# Substitutions in a minibinder against ribosomal protein bL25

The target is large ribosomal subunit protein bL25 from Campylobacter jejuni subsp. doylei.

Target sequence: MLEGIVRESIGRKAAKALKRDGYLIANIYGKGLENINAAFKVNEFIKEVRKKTTLIFDVKVGSQTLSVVVVDYQKDPVTAELKHVDLKVAQKGVISKYMVPVKITGTAIGLKNKGVLIQSKRRLKVKCAAENLPNFFELDVSKLDVGDALLVRDIVVPAGVTMIDADRVAVVGVEKAR

Starting binder sequence: SIYDKPIGAQVDQAGFFYVMIMNGKDSPEKRRELKEFIRRLISKATDPEDLKELREMLAELERMDQ

All structures and outcomes here are computed predictions, and none has been checked by experiment.

## Round 1: Ser1→Asn + Phe16→Trp

Ser1→Asn + Phe16→Trp comes out far behind the starting design in the prediction. Originally, binder Ser1 rests against target Thr79, while Phe16, on the binder's first helix, sits among target Phe45, Ile46, Val49, Tyr73 and Leu82. The variant cannot be placed reliably. Tryptophan may be too bulky for that hydrophobic patch, but the two substitutions' effects cannot be separated.

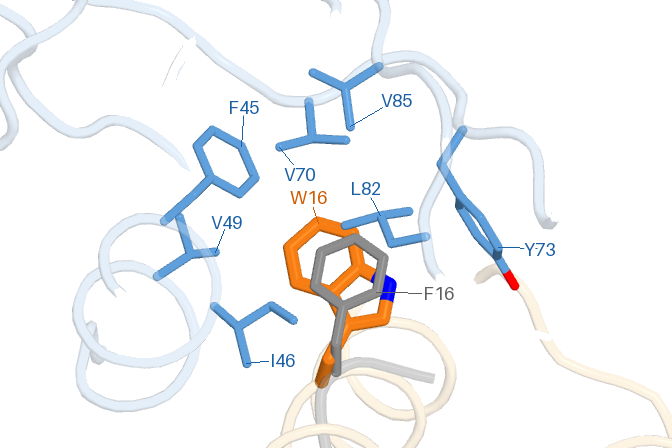
Phe16→Trp, with the old side chain gray, the new one orange, and target residues including Phe45, Ile46, Tyr73 and Leu82 blue. Here and below, any dashes link polar atoms that lie close in one sampled model; a bond that most other predictions lack is treated as absent in the text.

## Round 2: Phe16→Val

Phe16→Val finishes about level with the start, which remains the running best. The binder adopts a different pose, with Val16 against target His84. The tie therefore does not show that valine can fill phenylalanine's place.

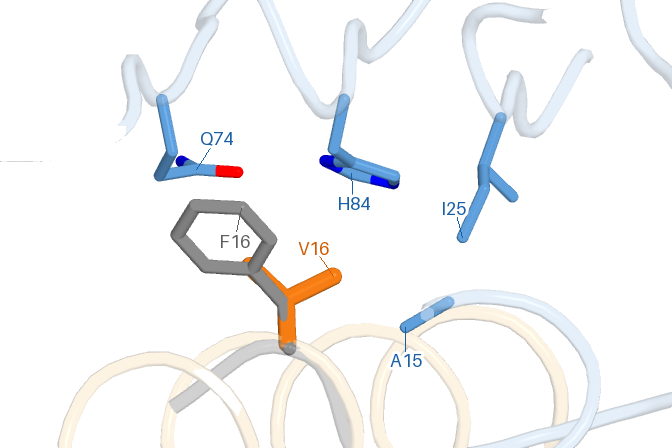
Phe16→Val with the binders overlaid, near target Ala15, Ile25, Gln74 and His84.

## Round 3: Val11→Gln + Met22→Val

The prediction puts Val11→Gln + Met22→Val far behind. Beforehand, these first-helix residues only graze target Arg50 and Pro101, respectively; afterwards, no dependable pose emerges. Such marginal contacts do not explain the large loss.

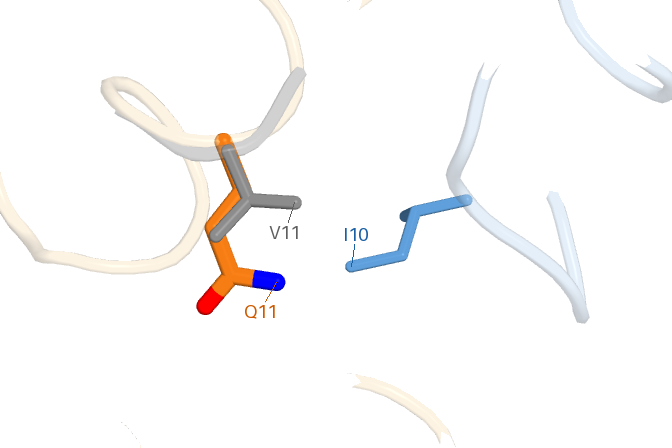
Val11→Gln with the binders overlaid, near target Ile10.

## Round 4: Phe16→Tyr

With Phe16→Tyr, the design comes out behind, and its placement becomes uncertain. Tyrosine adds only a hydroxyl, which suggests that the target's hydrophobic patch accommodates a polar ring tip poorly.

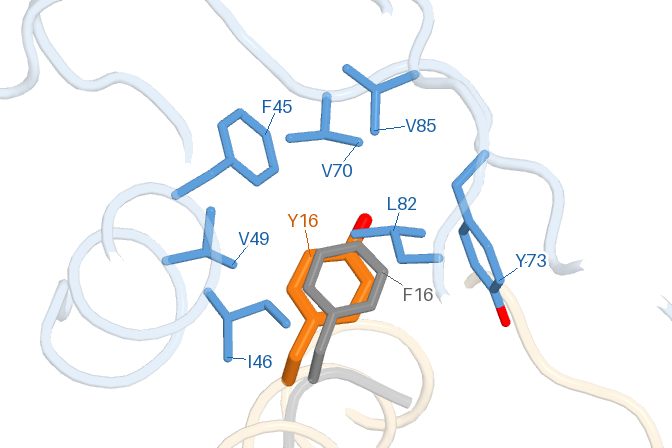
Phe16→Tyr among target residues including Phe45, Val49, Tyr73 and Leu82.

## Round 5: Gly15→His + Phe16→Tyr

Gly15→His + Phe16→Tyr falls far behind the running best, again without a trustworthy pose. Binder Gly15 originally just brushes target Arg50. The loss exceeds that of tyrosine alone, so histidine probably adds a cost, perhaps through crowding.

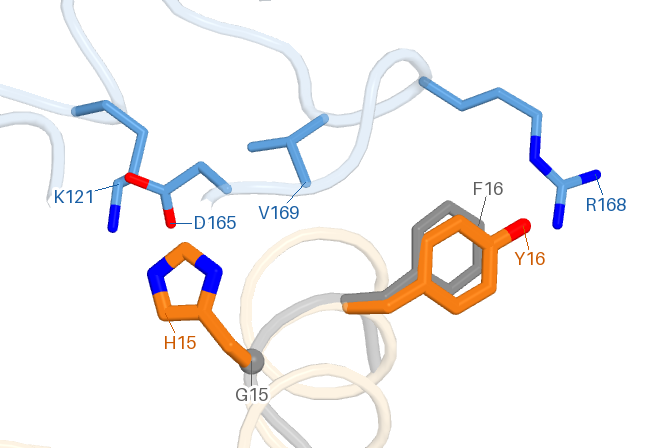
Gly15→His + Phe16→Tyr with the binders overlaid, near target Lys121, Asp165, Arg168 and Val169.

## Round 6: Gly15→Ala

Gly15→Ala leaves the prediction essentially unchanged and is not kept. The new methyl meets target Arg50, while binder Ser1 and Tyr3 lose their packing against target Thr79 and Ala80. These changes may cancel.

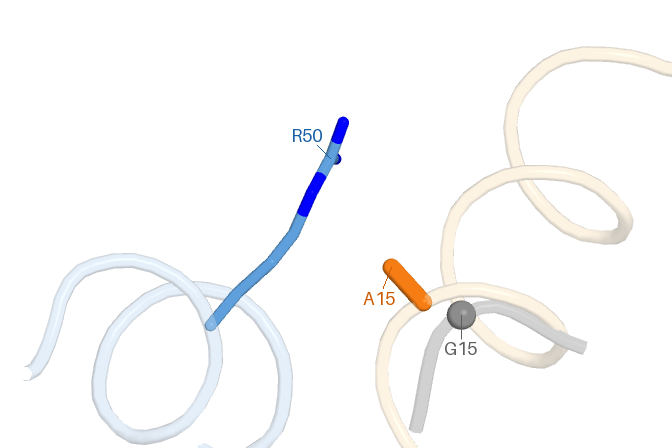
Gly15→Ala beside target Arg50.

## Round 7: Gln13→Leu

Gln13→Leu comes out ahead in the prediction and becomes the running best. Glutamine at this first-helix position only skims the target, whereas leucine settles against target Ile46 and Leu82. Both also touch binder Phe16, so leucine plausibly extends the same hydrophobic cluster. Elsewhere, binder Lys25 gains a hydrogen bond to the backbone of target Val71.

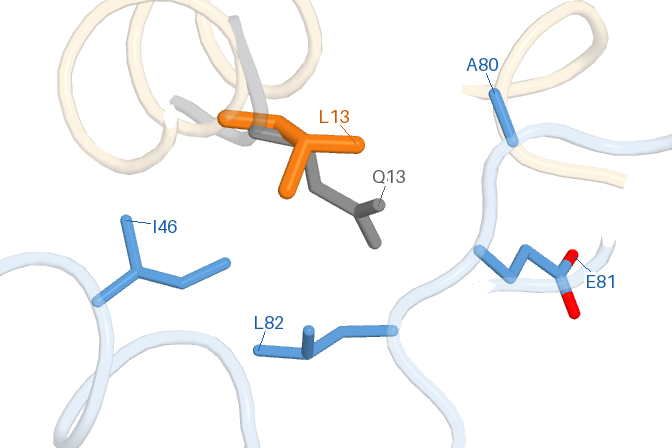
Gln13→Leu beside target Ile46, Ala80, Glu81 and Leu82.

## Round 8: Met22→Leu + Lys25→Asp

Met22→Leu + Lys25→Asp roughly ties with the running best and is dropped. Binder position 22 still hardly reaches target Pro101. In the following loop, replacing Lys25 removes a salt bridge to target Asp72 and the bond to Val71, but also a like charge near target Arg123. Asp25 hydrogen-bonds to target Tyr73 instead. This, with less repulsion, may offset contacts lost here and elsewhere.

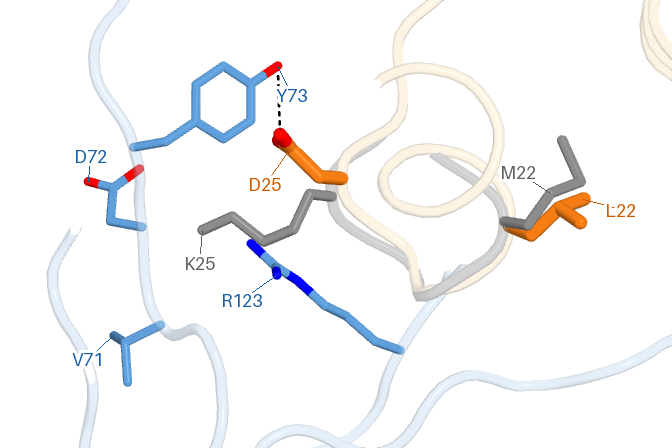
Met22→Leu + Lys25→Asp with target Val71, Asp72, Tyr73 and Arg123.

## Round 9: Phe17→Val

The prediction is about even for Phe17→Val, so phenylalanine stays. Its ring covers target Tyr73, Lys75 and Leu82, while valine scarcely reaches the first two. Binder Val19 gains packing against target Val49, though other contacts disappear. The ring appears dispensable despite its contacts.

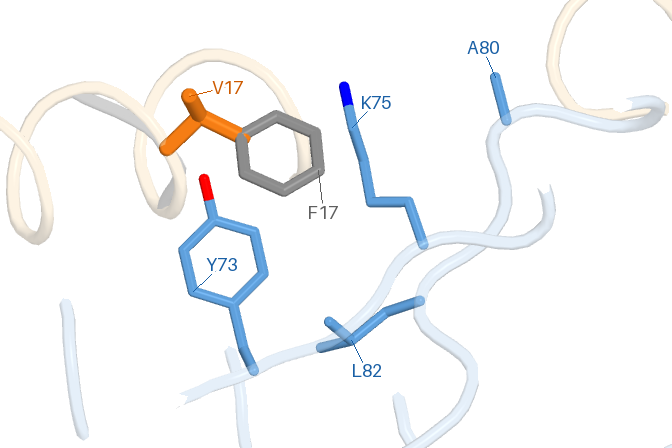
Phe17→Val beside target Tyr73, Lys75, Ala80 and Leu82.

## Round 10: Ser1→Tyr

Ser1→Tyr comes out behind the running best. Tyrosine keeps serine's contacts with target Thr79 and Glu81, but binder Ile2 loses its backbone hydrogen bond to Thr79, and binder Lys25 its bond to target Val71. The bulkier terminus may disturb the pairing with this target loop.

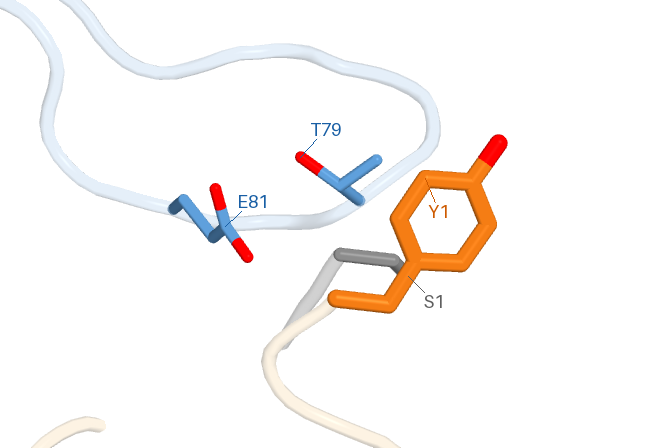
Ser1→Tyr beside target Thr79 and Glu81.

## Round 11: Ser1→Lys + Leu13→Val

Together, Ser1→Lys + Leu13→Val land far behind in the prediction. Binder Val13 gives up leucine's packing against target Ile46 and Leu82. The binder's N-terminus finds new packing but loses backbone hydrogen bonds to target Thr79 and Glu81. Either change could account for the drop.

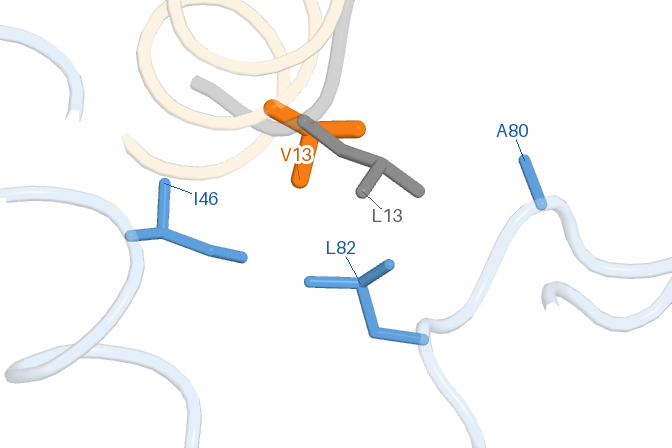
Leu13→Val beside target Ile46, Ala80 and Leu82.

## Round 12: Asn23→Gln

Asn23→Gln moves ahead in the prediction and is carried forward with Leu13. Both amides, at the end of the binder's first helix, lie against target Leu55. Elsewhere, binder Asp12 gains packing against target Arg50, and binder Lys25 trades its bonds with target Val71 and Asp72 for contacts with Val70. The longer side chain may let this region seat better.

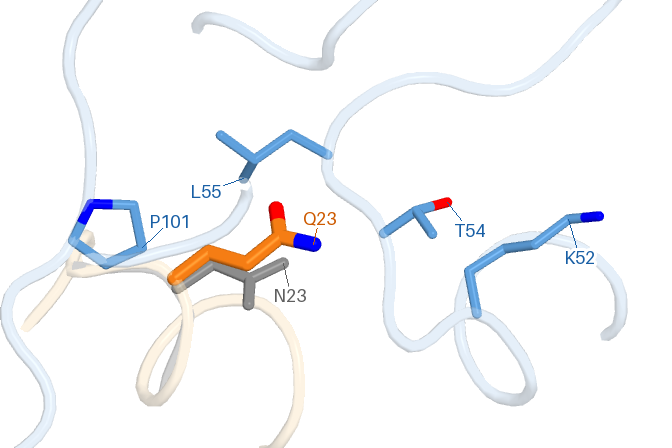
Asn23→Gln near target Lys52, Thr54, Leu55 and Pro101.

## Round 13: Ile7→Val + Lys25→Met

Ile7→Val + Lys25→Met comes out ahead, and both substitutions join the running best. Binder position 7 has no lasting target contact in either form. Met25 gives up lysine's hydrogen bond, nestles against target Val70 and Tyr73, and carries no charge to repel target Arg123. Binder Tyr3 also picks up target Ala80. Methionine's chemistry seems to suit this site, but neither substitution is tested alone.

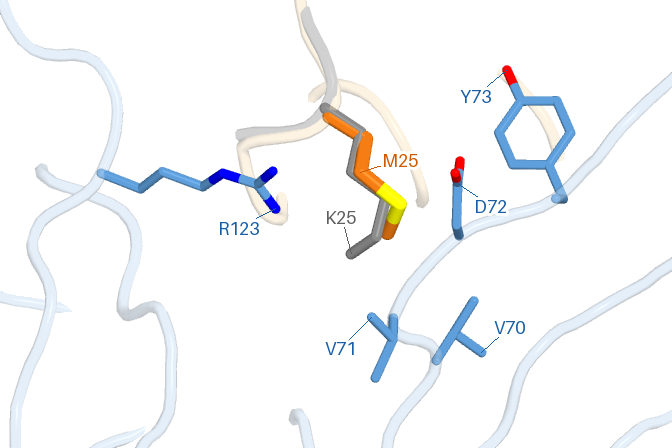
Lys25→Met near target Val70, Val71, Asp72, Tyr73 and Arg123.

## Round 14: Gln23→Asn

The reversal Gln23→Asn puts the design behind in the prediction. In the running best, binder Gln23 hydrogen-bonds to the backbone of target Thr54. Asparagine keeps the contact with target Leu55 but lacks that bond, and some N-terminal packing goes too. Together with round 12, this suggests that glutamine's extra reach matters.

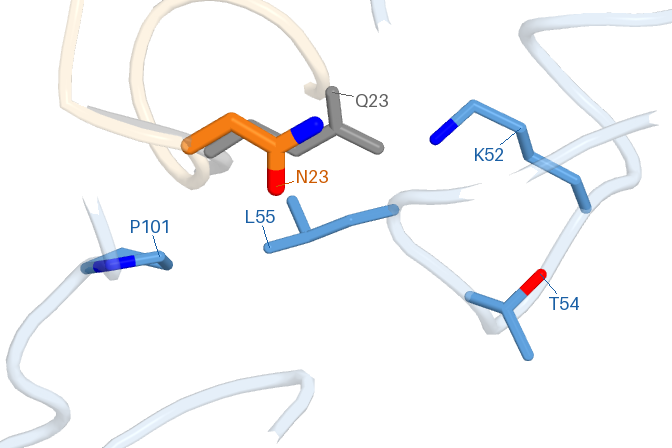
Gln23→Asn near target Lys52, Thr54, Leu55 and Pro101.

## Round 15: Arg31→Leu

Arg31→Leu trails far behind the running best. Arg31, on the binder's second helix, lies near target Arg122, yet removing this apparent repulsion leaves no reliable pose. The contacts do not explain this; the arginine might support the binder's own fold.

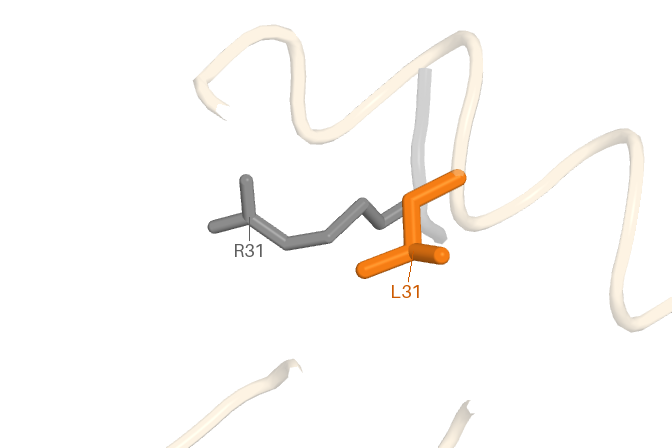
Arg31→Leu with the binders overlaid and no target residue near enough to draw.

## Round 16: Ser1→Lys + Ile2→Asn

With Ser1→Lys + Ile2→Asn, the binder comes out behind. Its N-terminus leaves the target's Thr79–Glu81 loop: Lys1 moves to target Arg20 and Asp21, and Asn2 finds no steady partner. New contacts, including a salt bridge from binder Lys5 to target Glu81, apparently fail to replace the backbone pairing.

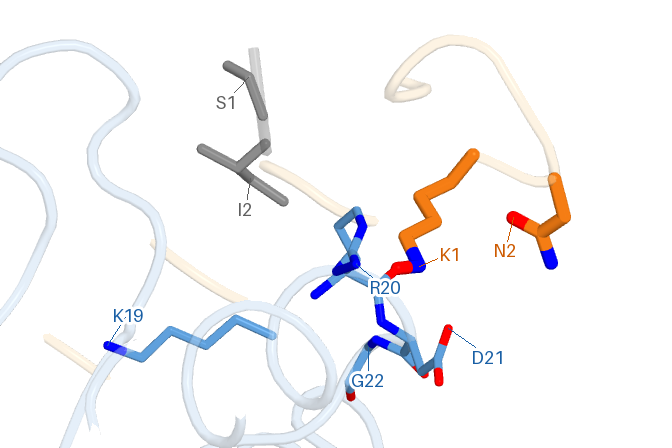
Ser1→Lys + Ile2→Asn with the binders overlaid, near target Lys19, Arg20, Asp21 and Gly22.

## Round 17: Leu13→Arg + Val19→Phe

Leu13→Arg + Val19→Phe draws about level in the prediction and is not adopted. Binder Arg13 still touches target Ile46, adding a hydrogen bond to Asn43 and a salt bridge to Glu81. Binder Phe19 spreads across target Val49, Arg50 and Lys52. Meanwhile, binder Ser1 loses its hold and Met20 leaves target Val70, which may cancel the gains.

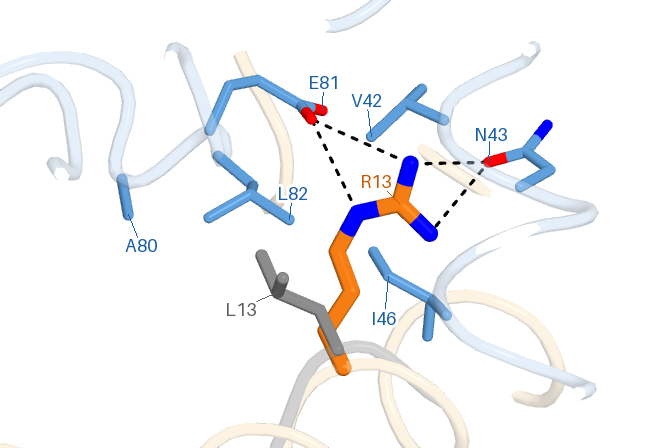
Leu13→Arg among target residues including Asn43, Ile46, Glu81 and Leu82.

## Final design: Ile7→Val + Gln13→Leu + Asn23→Gln + Lys25→Met

The best design overall dates from round 13. It comes out far ahead of the start, with a confidently predicted interface.

Final sequence: SIYDKPVGAQVDLAGFFYVMIMQGMDSPEKRRELKEFIRRLISKATDPEDLKELREMLAELERMDQ

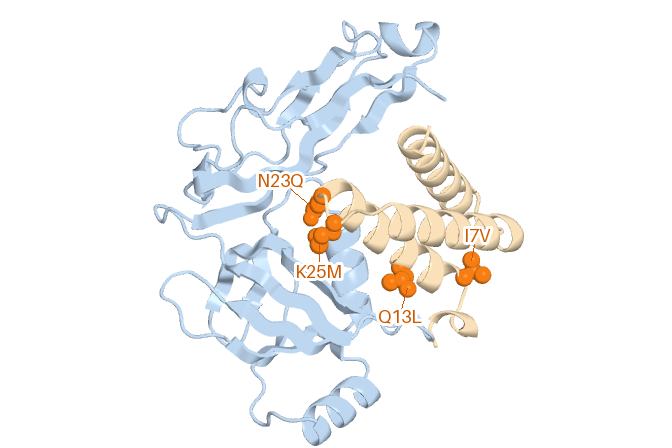
The final complex, with the target pale blue, the binder pale orange and the side chains changed from the start as orange spheres.

## What this target wants from a binder

The predictions favor a helix that presents hydrophobic side chains to target Phe45, Ile46, Val49 and Leu82, with phenylalanine at binder position 16 and leucine at 13. Position 17 tolerates the smaller valine. Further along, they favor glutamine over asparagine at 23, reaching target Thr54 and Leu55. An uncharged methionine at 25, against target Val70 and Tyr73, is favored in combination with binder Val7.

At the edges, the best design retains binder Ser1 and Ile2, whose backbone bonds to the target's Thr79–Glu81 loop. Its acidic residues meet target bases: Asp12 and Glu53 pair with Arg50, Asp26 with Arg122, and Glu33 with Lys75, although no round substitutes them.

The predictions argue against tyrosine, and possibly tryptophan, at binder position 16, against N-terminal substitutions that break the backbone pairing, and against replacing Arg31 with leucine merely because it sits near a like charge.